User: The target is a type II toxin-antitoxin system HigB family toxin from unclassified Elusimicrobiota.

Target sequence: MVLLGAEIIDAYKKRHPEARASLDRWRTVMQETSFQSIPELRRTFSKSYDYVPPHCHVFDVARGRHRLVALIDFKSQIVNIDALMDHGRYDRWRCA

Starting binder: NAEEELREILEKMREIFVEAFKNSSEDEAIKIFQELAIFLYEEARKRGVSHSVGNRLIREFINFFDEIRDENSDKRERKRQ

Predicted starting complex, target first:
């Protein structure tokens, strides 16, 4: 899929070296796979993926210490990174 | 201002995509749309708008893609009736 917002990952890796391997893997999987649906994402990411209505796709990073929030359009095959945050900030986050 | 410039770019890209869509297969149209979306994202970054503004513009462009496809289906169905 086409990934927009990769600079958000690059900046977060500098501030959070413990997330580097997990973020690099996530980026590679998203860029190299043409996911067609939410069930396909669930099969690949299992318990580390959640869909939050009305439009947010949320991924665990670094064994759940961080969260990546993305907007995903299956028709155009675009993934747009919206946010990266620690789990404490995610507890107060709402999908806008 | 920066957001107004980006909205002018978005409108021009909508016009470009409409013309490209007329002459493209579905796979070609998706690739053209992806390249336009990348361009819009990079222009937003160059102008220093917030991530929320840039993401809203990308979402508007994606919604346009879906509308163009649905509009063509709806027009064909109305003509059959």

Expert: Every structure and effect on binding discussed here is computed, not measured.

User: Can the I38A design out-bind the starting binder?

Expert: No, it is predicted to tie. I38, in the binder's second helix, rests against target V2, whereas alanine only grazes target L4. Binder H51 picks up target D82, which may compensate. The starting binder remains the reference, meaning the best design so far.

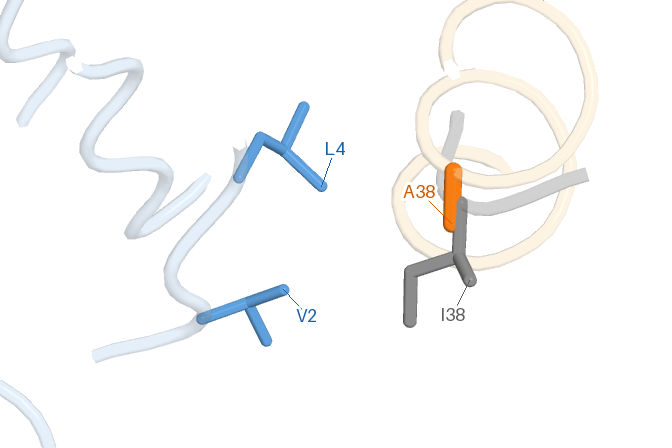
Close-up of I38A near target V2 and L4, with the old side chain gray, the new one orange and target residues blue. Throughout, dashed lines are the polar contacts of just the one model drawn; the description keeps to bonds found in a majority of the models.

User: Is binding impaired by N55S?

Expert: Not at all; it's predicted to be enhanced. In the binder's third helix, N55 hydrogen-bonds to target N80 and D82. Serine keeps only the N80 bond, but binder H51 now meets target D82, I58 meets target N80, and R59 bonds to the backbone of target A96. The smaller side chain probably lets this helix settle closer. This design becomes the reference.

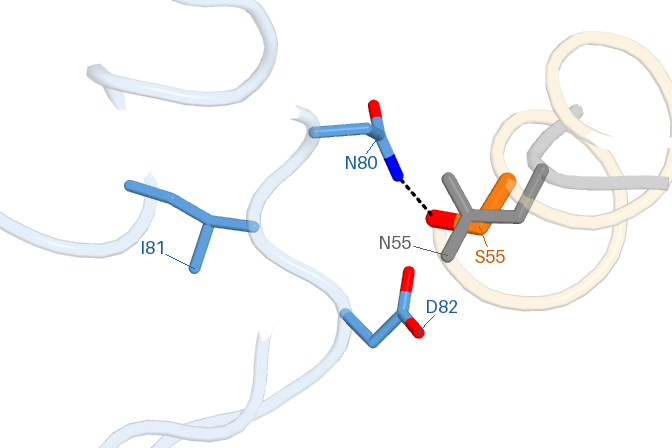
N55S beside target N80, I81 and D82.

User: With Q34P, would the binder hold the target more firmly?

Expert: No, far less firmly, by prediction. Binder Q34 lies against target V2 and I78 and hydrogen-bonds to the backbone of target S76. With proline, no reliable bound arrangement emerges, so its contacts are unknown. It cannot donate that bond and probably distorts the second helix.

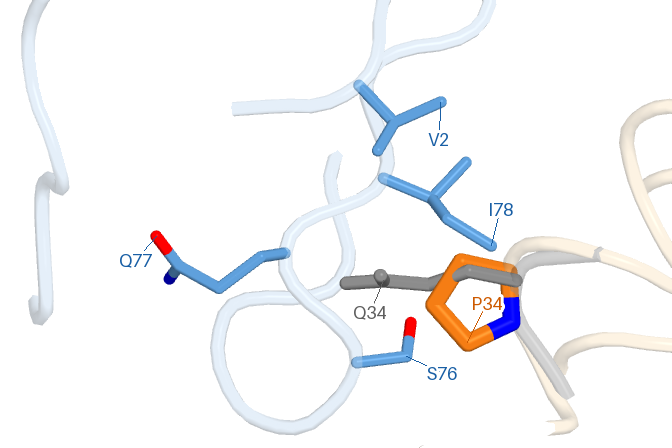
Q34P with target V2, S76, Q77 and I78.

User: Can the H51W design out-bind the reference?

Expert: No, it is expected to fall short. Binder H51 touches target I8 and D82 and bonds to the backbone of target I81. Tryptophan keeps I8 but trades the others for target E7, which binder R45 loses as a salt-bridge partner. The larger ring seems to disturb these polar pairings.

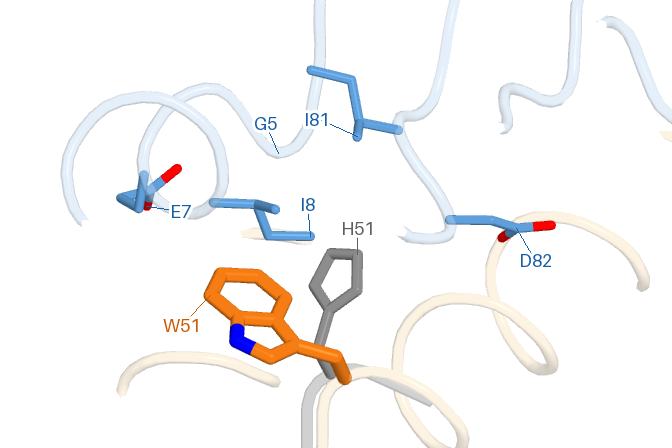
H51W among target G5, E7, I8, I81 and D82.

User: Does D70T impair binding?

Expert: No, predicted binding is preserved. Binder D70, in the third helix, forms a salt bridge with target K75, while threonine makes no lasting contact. That charge pair apparently adds little. With no gain, the reference stays.

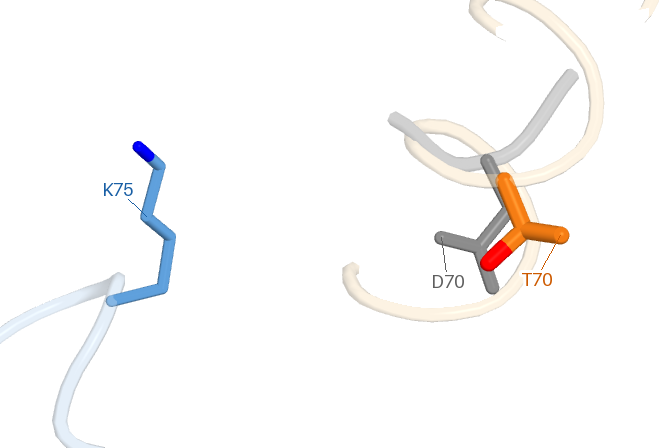
D70T near target K75.

User: Would F65Y give a firmer hold?

Expert: No, the modelled hold is about as firm as before. Either ring lies against the target's loop at K75 and S76, so the hydroxyl seems tolerated. Binder I30 loses target S76 and binder I62 loses target L71, without evident cost. The edit is not kept.

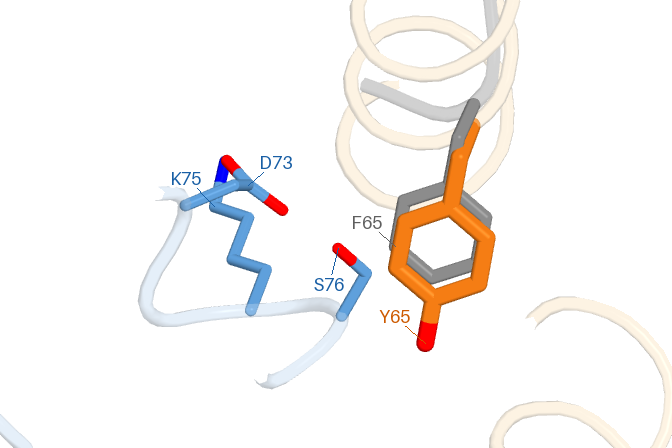
F65Y beside target D73, K75 and S76.

User: Can the R45S design beat the reference?

Expert: No, it falls short in the prediction. Binder R45 reaches from the second helix to lie against target E7 and form a salt bridge. Serine is short and uncharged, and keeps no stable contact. Binder R59 also loses its bond to target A96, so both losses may contribute.

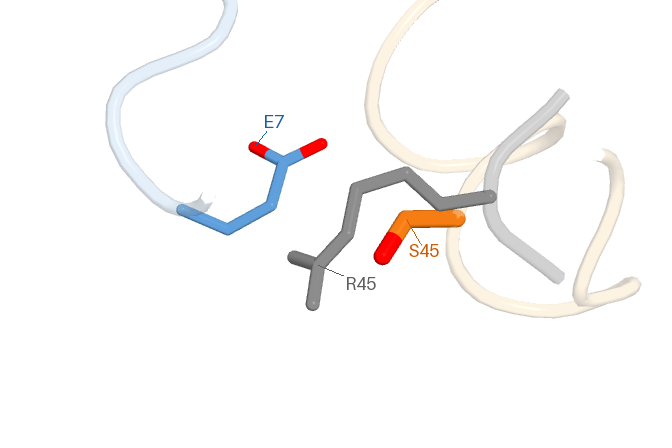
R45S near target E7.

User: Is binding impaired by F33Y?

Expert: Yes, severely, according to the prediction. In the second helix, tyrosine touches target S76 and I78 just as binder F33 does. However, binder R59 and I62 both lose target L71, and I62 also loses target I78. The hydroxyl may not fit this snug site, pushing the third helix away.

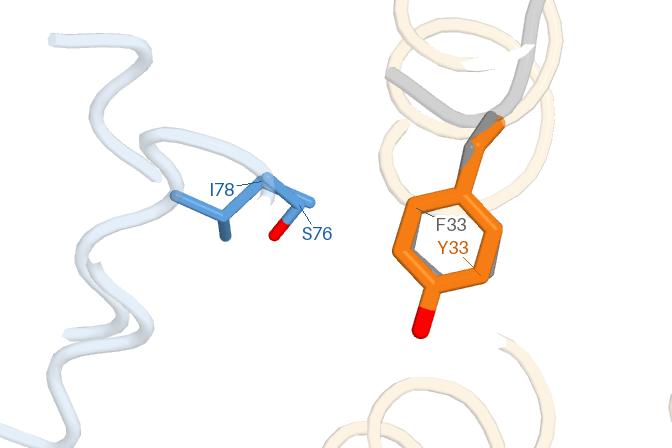
F33Y against target S76 and I78.

User: Would F33Q make the binder hold on more firmly?

Expert: No, it is predicted to hold far less firmly. Glutamine keeps target S76 but gives up I78. Binder F65 comes away from target K75 and S76, and binder I62 from target L71. Together with F33Y, this suggests that a fully nonpolar ring here supports the neighbouring contacts.

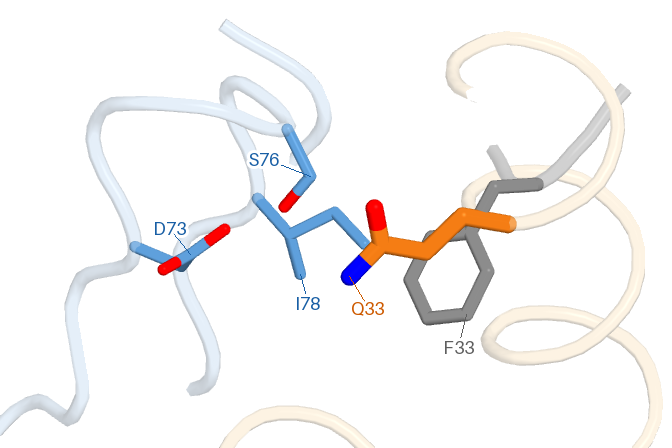
F33Q with target D73, S76 and I78.

User: Can the I30F design out-bind the reference?

Expert: No, it is expected to fall far short. Binder I30, in the second helix, touches target S76, and phenylalanine adds target Q77. But binder Q34, R59 and I62 lose target I78, A96 and L71, respectively. The bulky ring plausibly props the surfaces apart.

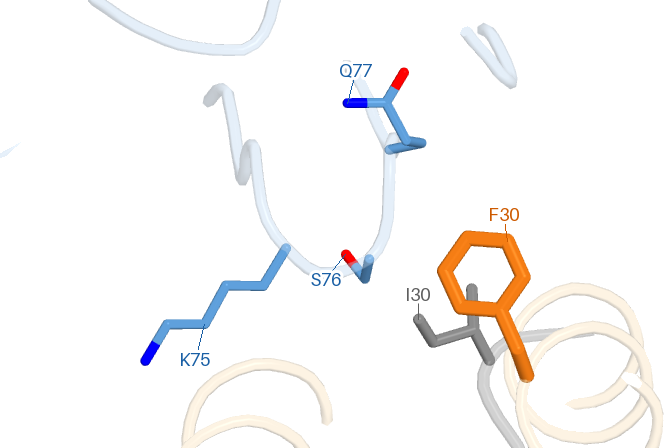
I30F beside target K75, S76 and Q77.

User: Does A37M impair binding?

Expert: Yes, predicted binding is impaired. Binder A37, in the second helix, only brushes target L4 and I78. Methionine presses against I78, but binder I62 loses that same residue, and a new bond from binder H51 to the backbone of target D82 does not compensate. The longer chain appears to crowd its neighbour.

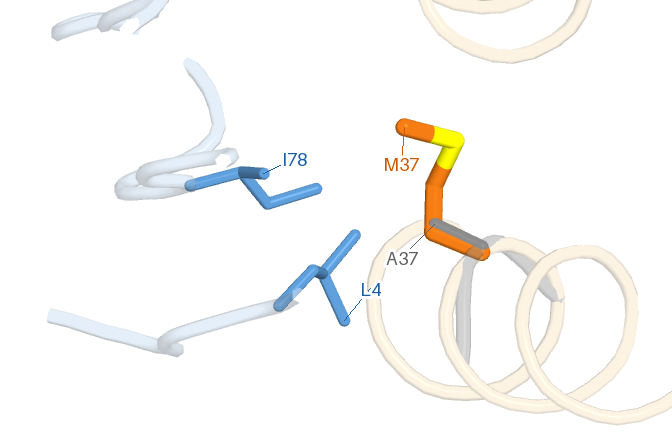
A37M near target L4 and I78.

User: Would the hold be firmer with R59Q?

Expert: No, the computed hold is less firm. Binder R59 lies along target H55 and L71 and hydrogen-bonds to H55 and the backbone of target A96. Glutamine merely skims L71. Binder I58 and I62 also lose target N80 and L71, respectively, though binder H51 gains a bond to target D82. Arginine's reach seems to matter.

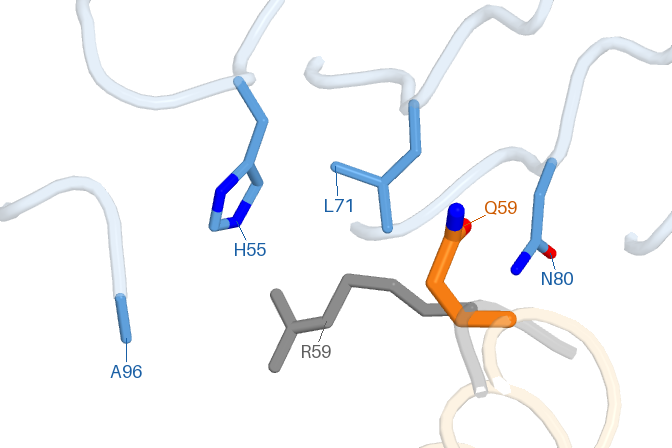
R59Q among target H55, L71, N80 and A96.

User: Can the I58L design outdo the reference?

Expert: No, it is predicted to fall short. Either side chain extends from the third helix to target L4 and N80. Binder I62 loses target L71, but that also happens harmlessly with F65Y, so the contacts don't explain the drop.

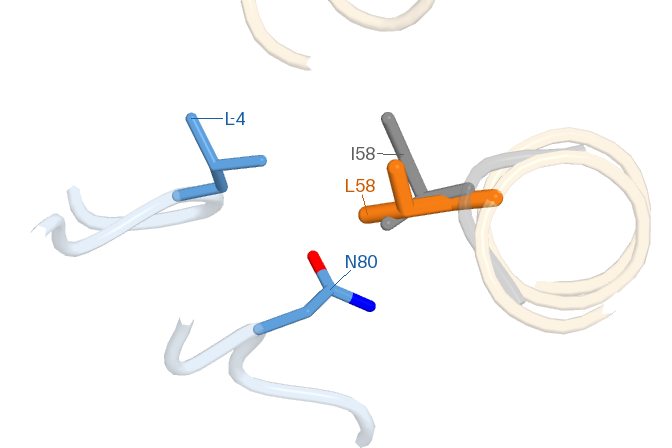
I58L against target L4 and N80.

User: Is binding impaired by I62K?

Expert: Yes, predicted binding is greatly impaired. Binder I62 sits against target L71, D73 and I78. Lysine forms a salt bridge with D73 but abandons the nonpolar partners, while binder I58 loses target N80 and binder R59 loses target H55. The charge pair seems a poor trade for hydrophobic packing.

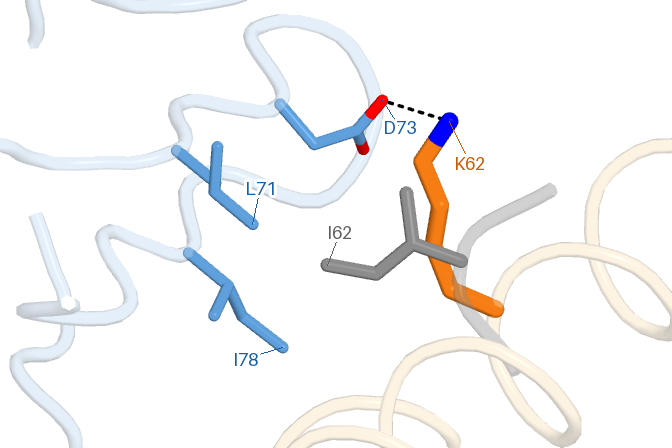
I62K with target L71, D73 and I78.

User: With A37K, would the binder grip more firmly?

Expert: No, far less firmly, by prediction. Alanine lightly touches target L4 and I78, but the lysine design has no dependable bound structure to inspect. As with methionine, space is probably lacking, and lysine also brings a charge to a nonpolar patch.

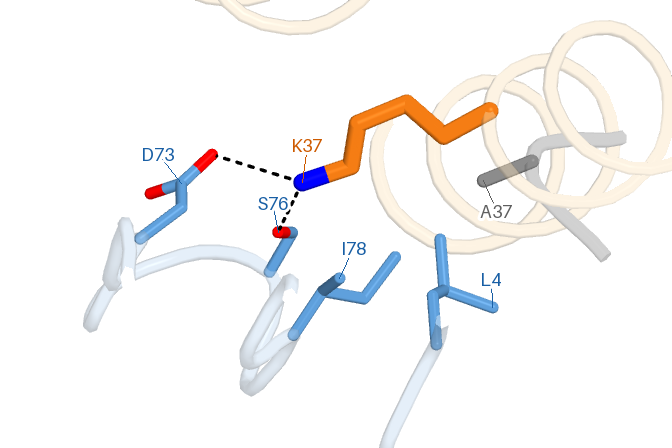
A37K with target L4, D73, S76 and I78.

User: Can the Q34N design out-bind the reference?

Expert: No, it is expected to fall well behind. Asparagine keeps the bond to the backbone of target S76 but, being one carbon shorter, loses target V2 and I78. The hydrogen bond alone is apparently not enough.

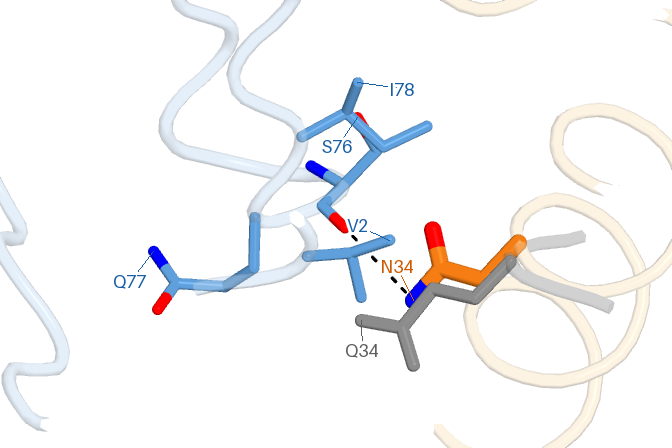
Q34N beside target V2, S76, Q77 and I78.

User: Does Y41K impair binding?

Expert: Not at all; predicted binding is enhanced. Binder Y41, in the second helix, covers target L4, G5 and E7, bonding to E7 and the G5 backbone. Lysine instead hydrogen-bonds to target N80. Binder H51 gains a bond to the backbone of target D82, while binder R45 loses its salt bridge with target E7. A flexible donor may suit this polar stretch of strand better, though the contacts don't fully explain the gain. This design, N55S/Y41K, becomes the reference.

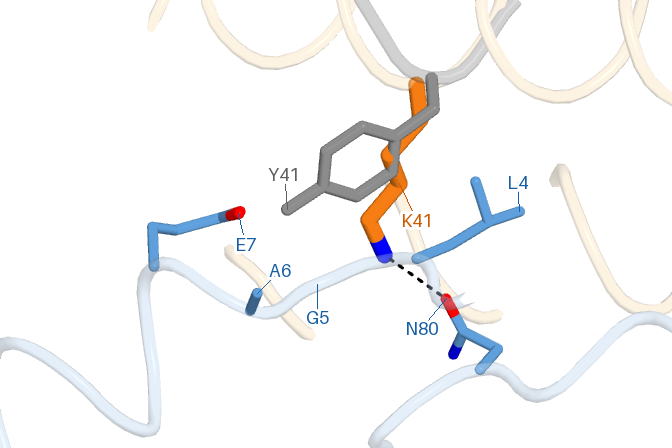
Y41K among target L4, G5, A6, E7 and N80.

User: Would D66H give a firmer hold?

Expert: Yes, the modelled hold is firmer. Binder D66, in the third helix, puts a negative charge close to target D73. Histidine rests against D73 and hydrogen-bonds to it, probably turning repulsion into attraction. Binder D70 loses its salt bridge with target K75, which D70T suggests is dispensable. The reference now also carries D66H.

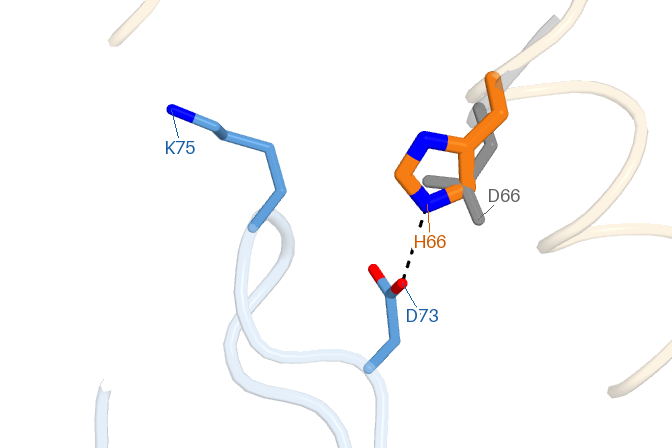
D66H near target D73 and K75.

User: Can the S52A design out-bind the reference?

Expert: No, it is predicted to tie. Neither serine nor alanine at this third-helix position keeps a contact with the target. Binder I38 slips off target L4 without apparent cost. The reference stays.

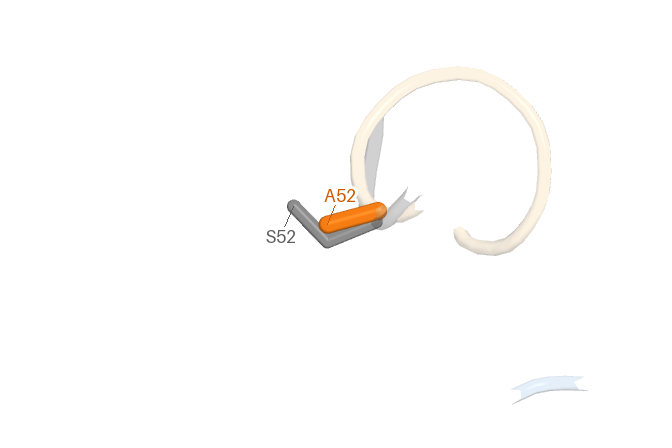
S52A, with no target residue near enough to be drawn.

User: Which design is best overall?

Expert: Y41K/N55S/D66H, which is predicted to bind far better than the starting binder, with a confidently modelled interface.

Its sequence: NAEEELREILEKMREIFVEAFKNSSEDEAIKIFQELAIFLKEEARKRGVSHSVGSRLIREFINFFHEIRDENSDKRERKRQ

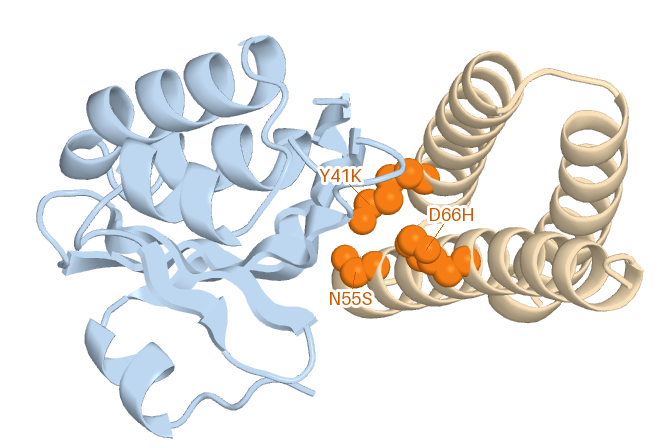
The whole final complex, with the target pale blue, the binder pale orange and the side chains that differ from the start as orange spheres.

User: What does this target want from a binder?

Expert: The predictions favor a close fit over the target's nonpolar V2, L4, L71 and I78 and its S76 loop. On the binder, that means phenylalanine at 33, isoleucine at 30, 58 and 62, a small alanine at 37, and glutamine at 34, long enough both to pack and to hydrogen-bond.

Around that core, they favor well-placed polar side chains: binder K41 and a small S55 for target N80, H51 for target I81 and D82, R59 for target H55 and A96, and H66 for target D73. Binder R45 is preferred to serine, at least alongside Y41. Binder positions 38, 52, 65 and 70 tolerate the edits tried.

The predictions disfavor extra bulk at binder positions 30, 37 and 51, polar groups at 33, lysine at 37 or 62, proline at 34, shorter side chains at 34 or 59, and a negative charge facing target D73.